# Fitting a nanobody to S-adenosylmethionine decarboxylase

A surface that mixes oily side chains with amides and charges poses an awkward problem: a binder must cover the nonpolar parts while replacing the hydrogen bonds that polar groups lose when water is displaced. The site here, on an S-adenosylmethionine decarboxylase from a viral metagenome, offered such a mixture across a loop, a helix and a strand. All structures and effects on binding were computed by prediction, and none was measured.

The target sequence, possibly a single domain, was: MSVGKHIILDLYDVNNEILQSINTSTLYIFNDFIDHILKTANIHLLSKNIHFFDFNHENKKIDGAFTALYLLSESHLSIHTWPEKRYIAIDIFTCGNCNVEYIAQRFIDYFEPKNKKLTLLERGKYPK

The starting binder, a 112-residue nanobody, was: EVQLVESGGGLVQAGGSLRLSCVASGITISDNILAWYRQPPGNERDWVATISETGTFLADSVKGRFTVSRDNAKNTLYLQMNSLEPEDTATYYCWDFNADIWGQGTLVTVSS

Structure prediction before any mutation:
């Protein structure tokens, strides 16, 4: 009997206009997107944090480079972005009766990747 | 109880100054991402300023006129507003991203 489902989601060739629109000035908009998908999936958010990386190696401001962690009552959601690579790494771990596939699809729809890798794991299942 | 309380709003002539305060209780705001937003009458909420561990950020419409700061010892976020224009008329809200709480707002009216 599993206690949860875990999706490891890799998004490649994302829409950088969308990704780079996520910065300190627009954080409220991105926050509303996350809150909406968690509420729709009936997932309770306990706390969160986000860190924006201001700049690359050549004194050029870079938007859309961040790391975020969301503590959920049953596990976590994490997001790490590399706009210079057009790549996003997402971990979605929730309870077994939570619709992690819905959440993964919302991120796919939002970032418009040209390619993706989705790995689904059951967690807490007793090994043979 | 966790809350943010704004104060310092009021009626001011164009060209004047106001300082808004946002006092936090029940949480410590040091190291948090804190922001000011404003909602003009009949319009959507607009971002004004953000302060984080890495610095301060201002909307283009207020650069050079507004300054955001915080006093960790007083657990308070500030917005210094100078050279106010009638277009700055709005209810101003503070927001703590990490705690995901909003204040109730303080009204600023700038008369011409």
């Amino acid at each position: 009997m599993s206690v949860g489902k875990h999706i490891i989601l890799d998004l490649y060739d994302v829409n950088n206009e969308i990704l780079q629109s996520i910065n300190t000035s627009t954080l409220y908009i991105f926050n509303d997107f996350i809150d909406h998908i968690l509420k729709t999936a009936n997932i309770h958010l306990l706390s969160k944090n986000i860190h924006f990386f201001d700049f690359n190696h050549e004194n050029k401001k870079i938007d859309g480079a961040f790391t975020a962690l969301y503590l959920l009552s049953e596990s976590h959601l994490s997001i790490h972005t590399w706009p210079e690579k057009r790549y996003i790494a997402i971990d979605i771990f929730t309870c077994g009766n939570c619709n992690v596939e819905y959440i993964a699809q919302r991120f796919i729809d939002y970032f418009e990747p040209k390619n993706k890798k989705l790995t689904l794991l059951e967690r807490g299942k007793y090994p043979k | 109880e966790v809350q943010l309380v704004e104060s310092g709003g009021g009626l001011v002539q164009a060209g004047g100054s106001l300082r808004l305060s946002c006092v936090a209780s029940g949480i410590t705001i040091s190291d948090n991402i804190l922001a000011w937003y404003r909602q003009p009458p009949g319009n959507e909420r607009d971002w004004v300023a953000t302060i984080s561990e890495t610095g301060t950020f201002l909307a283009d419409s207020v650069k050079g006129r507004f300054t955001v700061s915080r006093d960790n010892a007083k657990n308070t976020l500030y917005l210094q507003m100078n050279s106010l224009e009638p277009e700055d008329t709005a209810t101003y809200y503070c927001w703590d991203f990490n705690a995901d709480i909003w204040g109730q707002g303080t009204l600023v009216t700038v008369s011409s």

Residues are numbered sequentially along each chain, not by an antibody convention. Each step edited the best design so far, called the reference. The first reference was the starting nanobody, which could not be placed reliably on the target.

## 1. Ser52Asp and Asp100Asn

With Ser52Asp in CDR2 and Asp100Asn in CDR3, the nanobody was predicted to bind much more tightly, and this became the reference. A definite pose emerged, in which binder Asn100 hydrogen-bonded to Asn31, Asp32 and Asp35 on the target helix and rested against Asp35. Binder Asp52 found no lasting partner. An amide can donate hydrogen bonds to carboxylates that would repel an aspartate, which suggested a reason, although this step alone could not separate the edits.

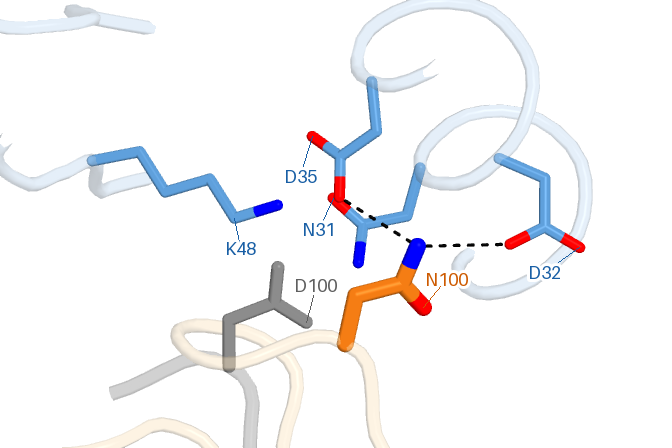
Asp100Asn near target Asn31, Asp32, Asp35 and Lys48, with the old side chain gray, the new one orange and target residues blue. Only one of the repeated predictions is pictured each time, with dashes for its possible hydrogen bonds; a bond that most other predictions lack is treated as absent in the text.

## 2. Phe97Gly and Asn100Val

The CDR3 edits Phe97Gly and Asn100Val gave much weaker predicted binding. In the reference, binder Phe97 lay against target Leu27, Asn31, Lys48, Asn49 and Ile50, spanning helix and strand, while its backbone hydrogen-bonded to Asn31 and Lys48. The variant had no reliable pose. Glycine removed the ring and valine the hydrogen-bonding amide, so either could have been responsible.

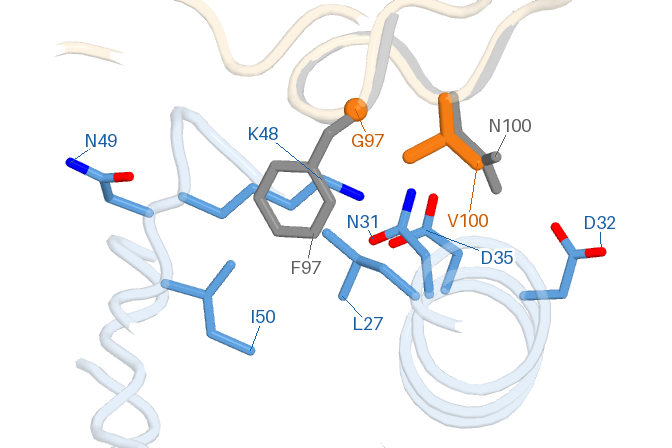
Phe97Gly and Asn100Val overlaid on the reference pose, near target Leu27, Asn31, Asp35 and Ile50.

## 3. Phe97Trp

Phe97Trp alone was predicted to bind far more weakly. Tryptophan touched the same target residues and kept the backbone bond to Lys48, but lost the one to Asn31. Binder Asn98 lost its bond to the target's Lys48 backbone, binder Thr50 left target Thr24, and binder Tyr37 switched its hydrogen bond from the backbone of target Ser25 to that of Thr24. The larger ring apparently fitted only by disturbing its neighbors.

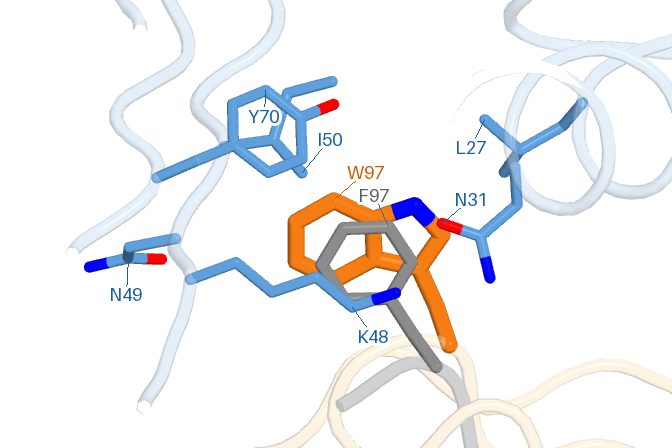
Phe97Trp among target Leu27, Asn31, Lys48, Asn49, Ile50 and Tyr70.

## 4. Asn98Leu

Predicted binding became much weaker with Asn98Leu in CDR3. The asparagine had hydrogen-bonded to the backbone of Lys48 on the target strand, and with leucine no dependable pose remained. Leucine is similar in size but has no polar side-chain atoms, so the amide probably helped secure the loop against the strand.

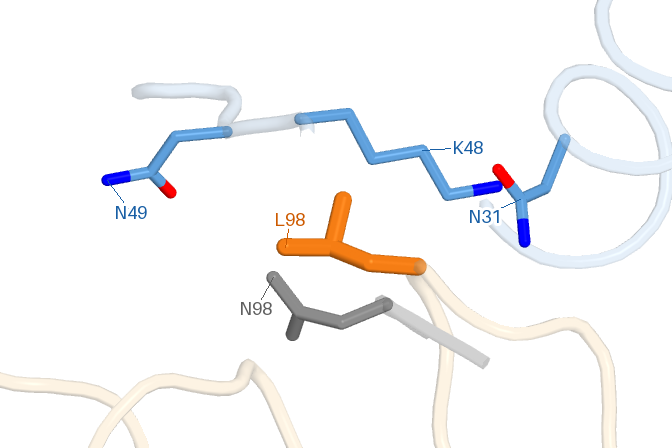
Asn98Leu overlaid on the reference pose, beside target Asn31, Lys48 and Asn49.

## 5. Asn100Asp

Restoring the original residue with Asn100Asp left the binder predicted to bind far more weakly. The pose, with its bonds to target Asn31, Asp32 and Asp35, was no longer credible. Because binder Asp52 remained, this showed that Asn100 was necessary for the gain in step 1. The likely cause was a negative charge, unable to donate hydrogen bonds, facing two target carboxylates.

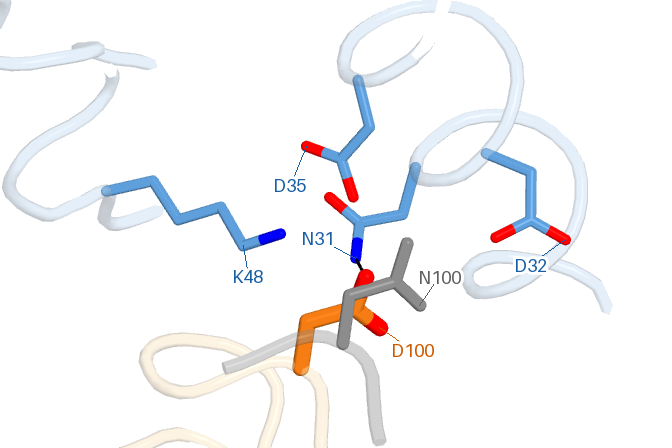
Asn100Asp beside target Asn31, Asp32, Asp35 and Lys48.

## 6. Asn32Asp

Asn32Asp, in the binder's CDR1, was predicted to bind more tightly and became the reference. Neither side chain made a persistent contact with the target. Next door, binder Ile33 moved from target Ile50 to Leu27, exchanging one hydrophobic partner for another. The loop may have settled differently, but the contacts did not establish why this helped.

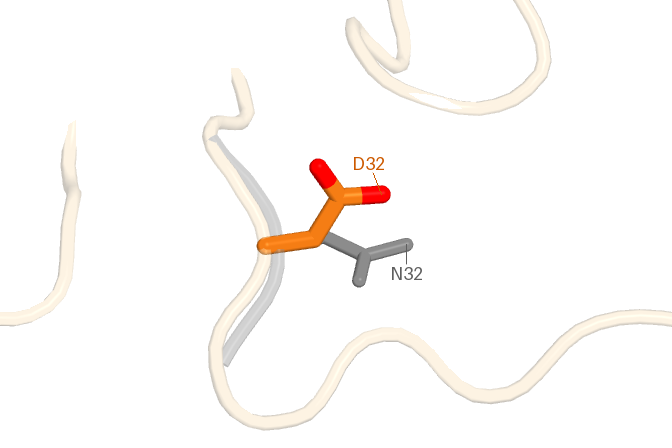
Binder Asn32Asp, with no target residue close enough to draw.

## 7. Asp31Gly and Thr54Ile

Combining Asp31Gly in CDR1 with Thr54Ile in CDR2 made predicted binding much weaker. Binder Asp31 had lacked a regular partner and Thr54 had only grazed target His51, yet the variant could not be placed with confidence. Such sparse contacts did not explain the loss.

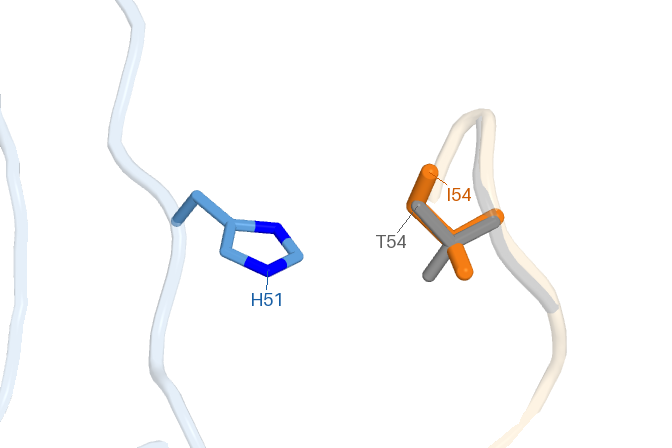
Thr54Ile overlaid on the reference pose, near target His51.

## 8. Phe97Trp and Asn98Gln

The pair Phe97Trp and Asn98Gln was predicted to bind far more weakly. Binder Trp97 kept both backbone bonds but no longer packed against target Asn31. Gln98 preserved the bond to the target's Lys48 backbone and also leaned on that residue, while binder Trp47 lost target Thr24. Keeping these hydrogen bonds was not enough, perhaps because the larger side chains altered the fit.

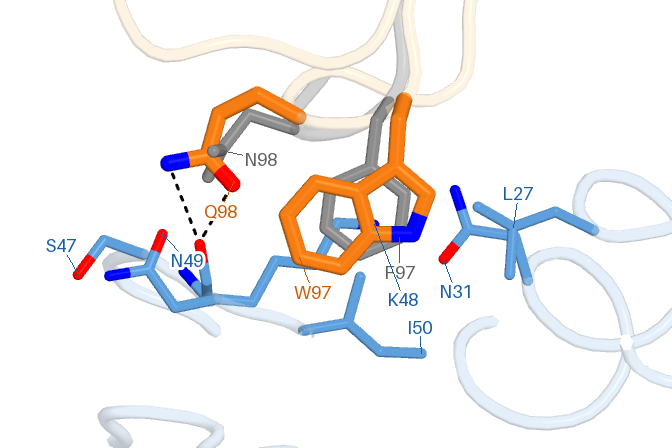
Phe97Trp and Asn98Gln near target Leu27, Asn31, Lys48 and Ile50.

## 9. Phe97Tyr and Asn98Pro

Much weaker binding was predicted for Phe97Tyr with Asn98Pro. No trustworthy pose replaced the original grip on helix and strand. Tyrosine added a hydroxyl to a ring lying by target Leu27 and Ile50, while proline restricted the backbone and removed the amide beside target Lys48. Either could have upset CDR3.

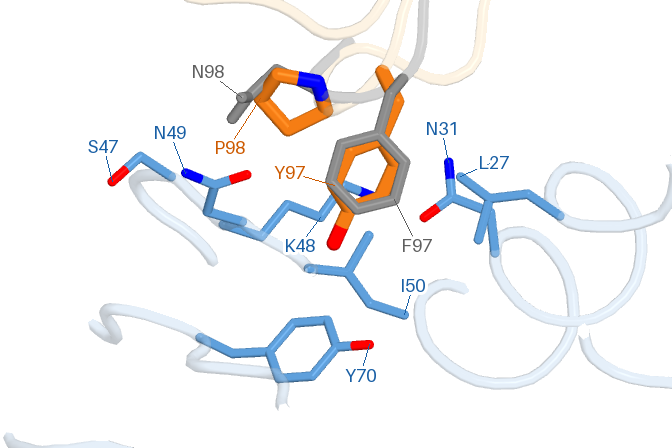
Phe97Tyr and Asn98Pro overlaid on the reference pose, near target Leu27, Lys48, Ile50 and Tyr70.

## 10. Glu53Asp and Phe97His

Glu53Asp in CDR2, together with Phe97His, was expected to bind much more weakly, and its placement was uncertain. Binder Glu53 had only brushed target Asn49, whereas Phe97 had been extensively engaged. A smaller, polar ring beside target Leu27 and Ile50 was therefore the likelier culprit, though it was not tested alone.

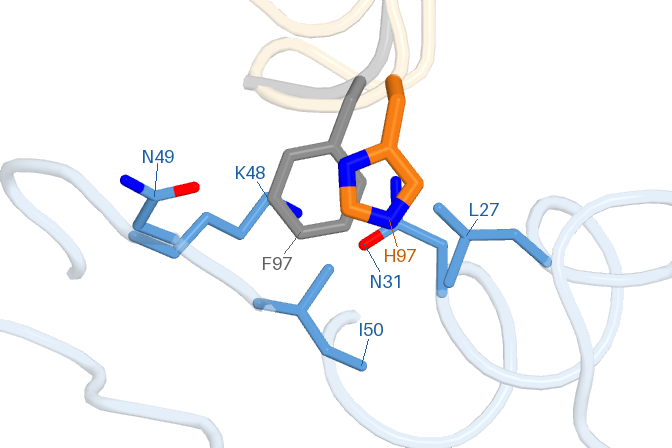
Phe97His overlaid on the reference pose, among target Leu27, Asn31, Lys48 and Ile50.

## 11. Thr54Ser and Asn98Tyr

With Thr54Ser and Asn98Tyr, the binder was predicted to bind far more weakly. New hydrogen bonds joined binder Ser54 to target Lys61, binder Glu53 to target His51, and binder Thr50 to the target's Thr24 backbone. However, Tyr98 merely skimmed target Lys48 and Asn49, without the old backbone bond. Binder Trp47 and Asn100 also lost their packing against target Thr24 and Asp35, respectively. The extra CDR2 bonds apparently could not compensate.

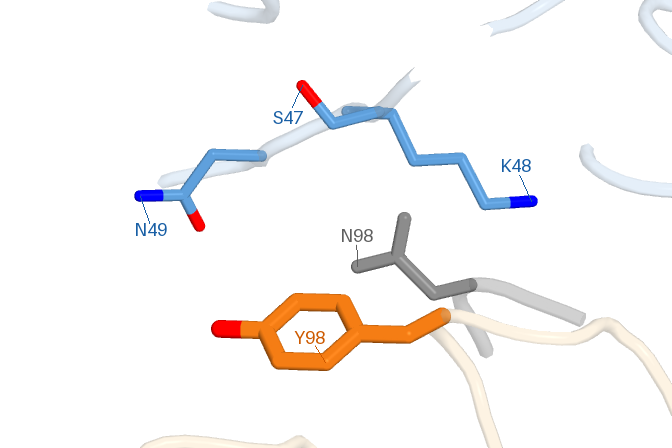
Asn98Tyr beside target Ser47, Lys48 and Asn49.

## 12. Thr54Ser and Phe97Leu

Pairing Thr54Ser with Phe97Leu again gave much weaker predicted binding. The pose shifted, and binder Ser54 had no stable contact. Leu97 kept both backbone bonds but no longer reached target Asn49 or Ile50, suggesting that hydrophobicity could not substitute for the ring's shape. Binder Ile33, Tyr37 and Thr50 also lost their respective contacts with target Leu27, Ser25 and Thr24.

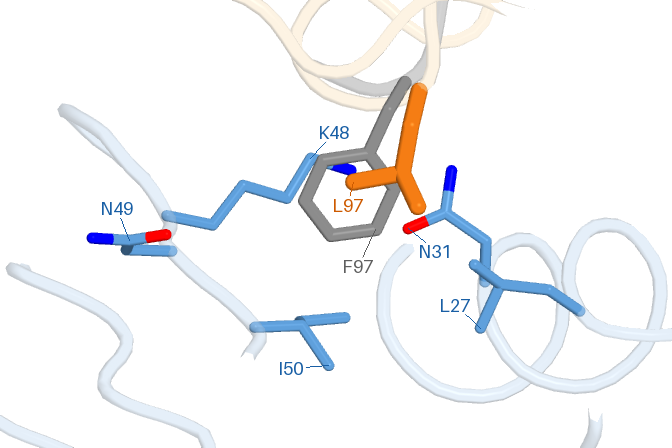
Phe97Leu among target Leu27, Asn31, Lys48, Asn49 and Ile50.

## 13. Phe57Asp

Phe57Asp in CDR2 left predicted binding essentially unchanged, and the reference was retained. Both side chains made only glancing contact with target Thr24. That an aromatic ring could give way to a charge suggested a position mostly facing solvent.

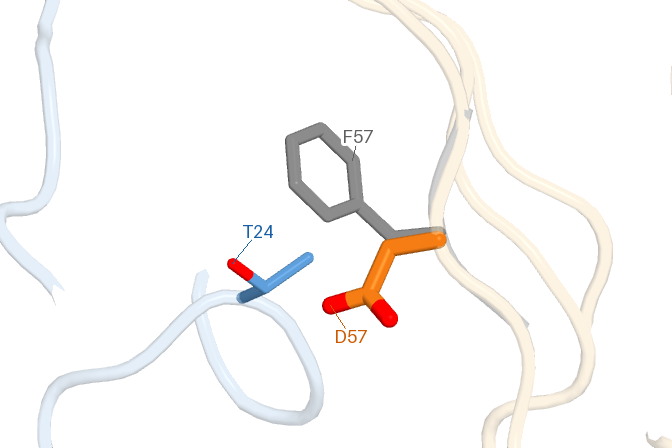
Phe57Asp near target Thr24.

## 14. Phe97Val and Asn98Asp

The variant carrying Phe97Val and Asn98Asp was predicted to bind much more weakly and had no convincing pose. Valine was probably too short to span the target's helix and strand. Aspartate, despite the nearby positive charge of target Lys48, lacked the amide donor that may have bonded to that residue's backbone. Their effects could not be separated.

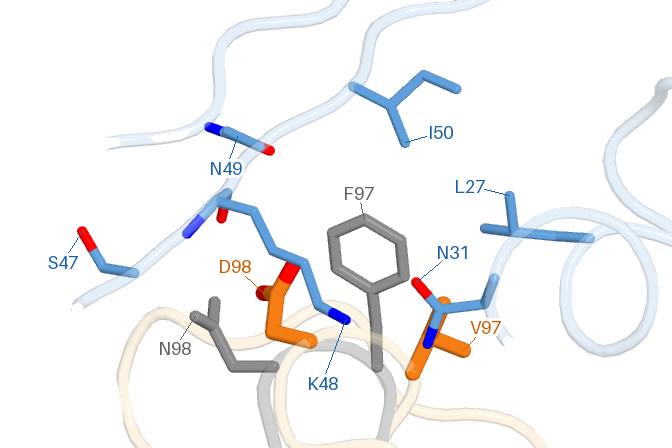
Phe97Val and Asn98Asp overlaid on the reference pose, near target Leu27, Lys48 and Ile50.

## 15. Ile33Val and Asn98Leu

Ile33Val in CDR1 plus Asn98Leu made the design bind far more weakly in the prediction. The shorter binder Val33 scarcely reached target Leu27. Leu98 lay against target Lys48 without the hydrogen bond, and binder Trp47 and Thr50 both lost target Thr24. A pose survived, unlike in step 4, but nonpolar contact again seemed a poor replacement for the amide.

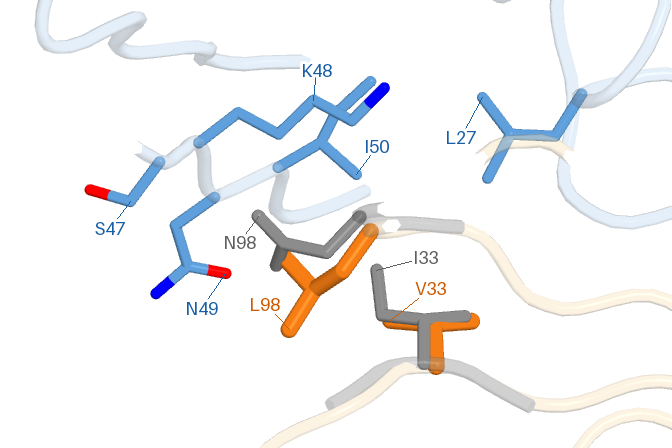
Ile33Val and Asn98Leu near target Leu27, Ser47, Lys48 and Ile50.

## 16. Phe97Met and Asn100Asp

For Phe97Met with Asn100Asp, predicted binding was much weaker and the pose unresolved. Methionine replaced a rigid ring with a flexible chain, while aspartate again brought negative charge toward target Asp32 and Asp35. Since Asn100Asp had been damaging alone, little could be learned about methionine.

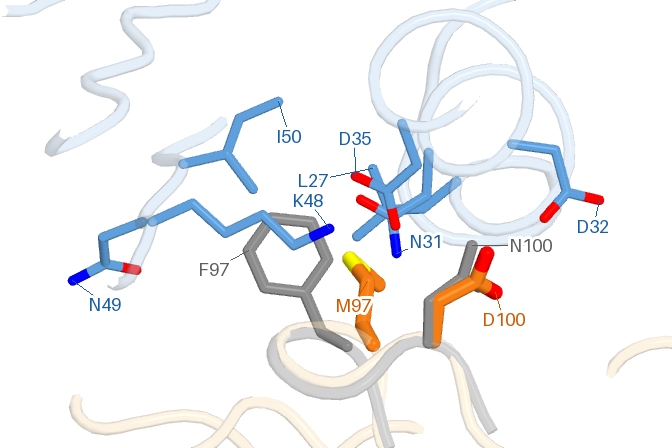
Phe97Met and Asn100Asp overlaid on the reference pose, near target Leu27, Asn31, Asp32 and Asp35.

## 17. Phe97Tyr and Asn100Phe

Phe97Tyr with Asn100Phe was also predicted to bind far more weakly, with no reliable placement. Phenylalanine could not reproduce the amide's bonds to target Asn31, Asp32 and Asp35, and might have screened them from water. As in step 9, the accompanying edit obscured the effect of tyrosine.

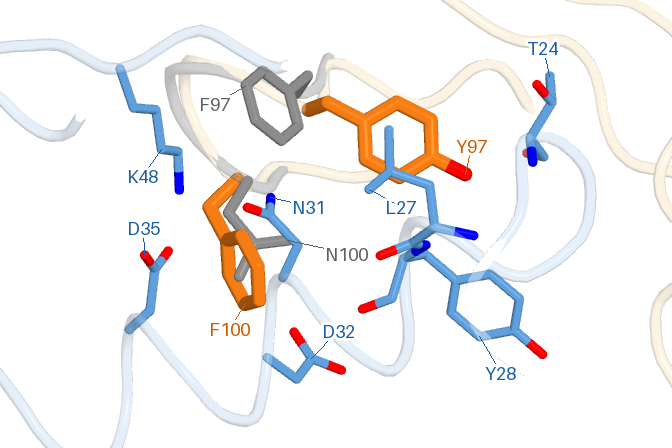
Phe97Tyr and Asn100Phe overlaid on the reference pose, near target Tyr28, Asn31, Asp32 and Asp35.

## 18. Thr50Ala and Phe97Thr

Much weaker predicted binding followed Thr50Ala in CDR2 combined with Phe97Thr. Binder Thr50 had rested on target Thr24, and Phe97 had bridged helix and strand. Shrinking both side chains plausibly removed support in two places, and no well-defined pose remained.

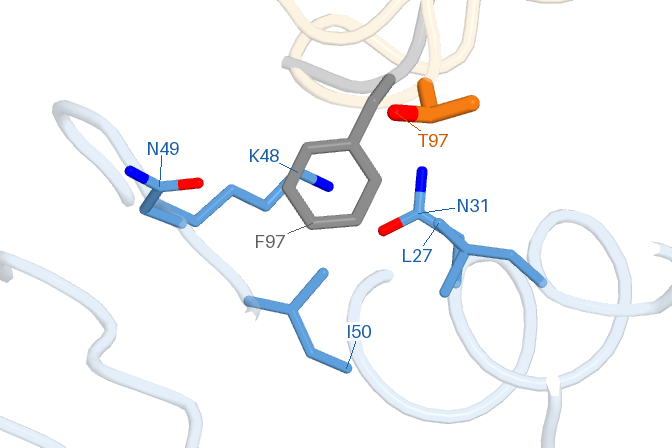
Phe97Thr overlaid on the reference pose, among target Leu27, Asn31, Lys48 and Ile50.

## 19. Asp31Gly and Leu34Asn

The CDR1 edits Asp31Gly and Leu34Asn were predicted to bind more tightly, and both entered the reference. Binder Gly31 came lightly against target Asn49, whereas position 34 had no consistent contact before or after. The loop's shape may have changed, but the contacts explained little and neither edit could be credited alone. Tolerance of Gly31 here cast suspicion on Thr54Ile in step 7.

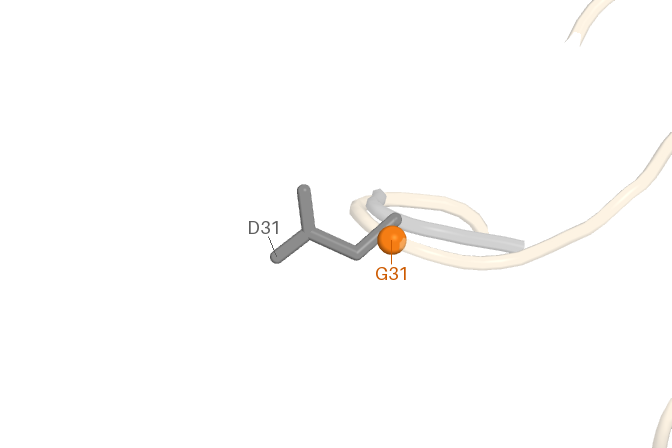
Binder Asp31Gly, with no target residue close enough to draw.

## What the target wants from a binder

The best design came from step 19. It carried Asp31Gly, Asn32Asp, Leu34Asn, Ser52Asp and Asp100Asn, had a confidently modelled interface, and was predicted to bind much more tightly than the start.

Its sequence was: EVQLVESGGGLVQAGGSLRLSCVASGITISGDINAWYRQPPGNERDWVATIDETGTFLADSVKGRFTVSRDNAKNTLYLQMNSLEPEDTATYYCWDFNANIWGQGTLVTVSS

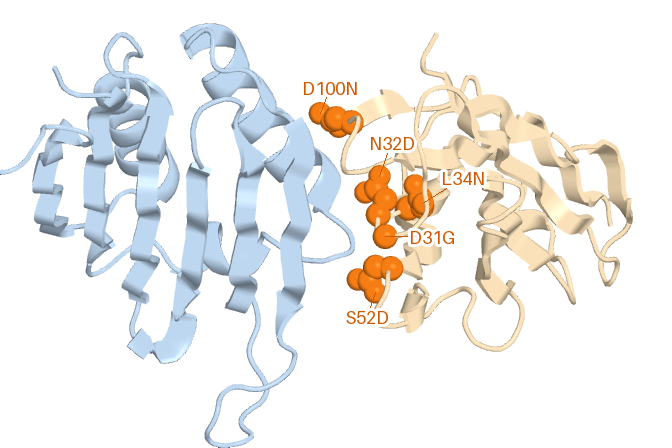
The final complex, with the target pale blue, the binder pale orange and side chains differing from the start as orange spheres.

The predictions favored a precise CDR3. Position 97 was best served by phenylalanine, bridging target Leu27 and Ile50 while its backbone bonded to Asn31 and Lys48. Positions 98 and 100 favored asparagine, the first against the target's Lys48 backbone and the second against its Asn31, Asp32 and Asp35.

Around this core, binder Trp95 covered target Leu27, Tyr28 and Asn31. Binder Trp102 and Tyr37 lay against target Tyr28, with Tyr37 also bonding to the Ser25 backbone. Binder Trp47 and Thr50 met target Thr24, and binder Ile33 met target Leu27. These supporting residues, mostly aromatic, were never edited alone. The CDR1 gains came at positions with little direct contact, and position 57 tolerated a charge.

The clearest things to avoid, according to the predictions, were tryptophan at 97, leucine at 98 and aspartate at 100. Every other replacement tried at those positions also came with much weaker predicted binding, though always alongside a second edit.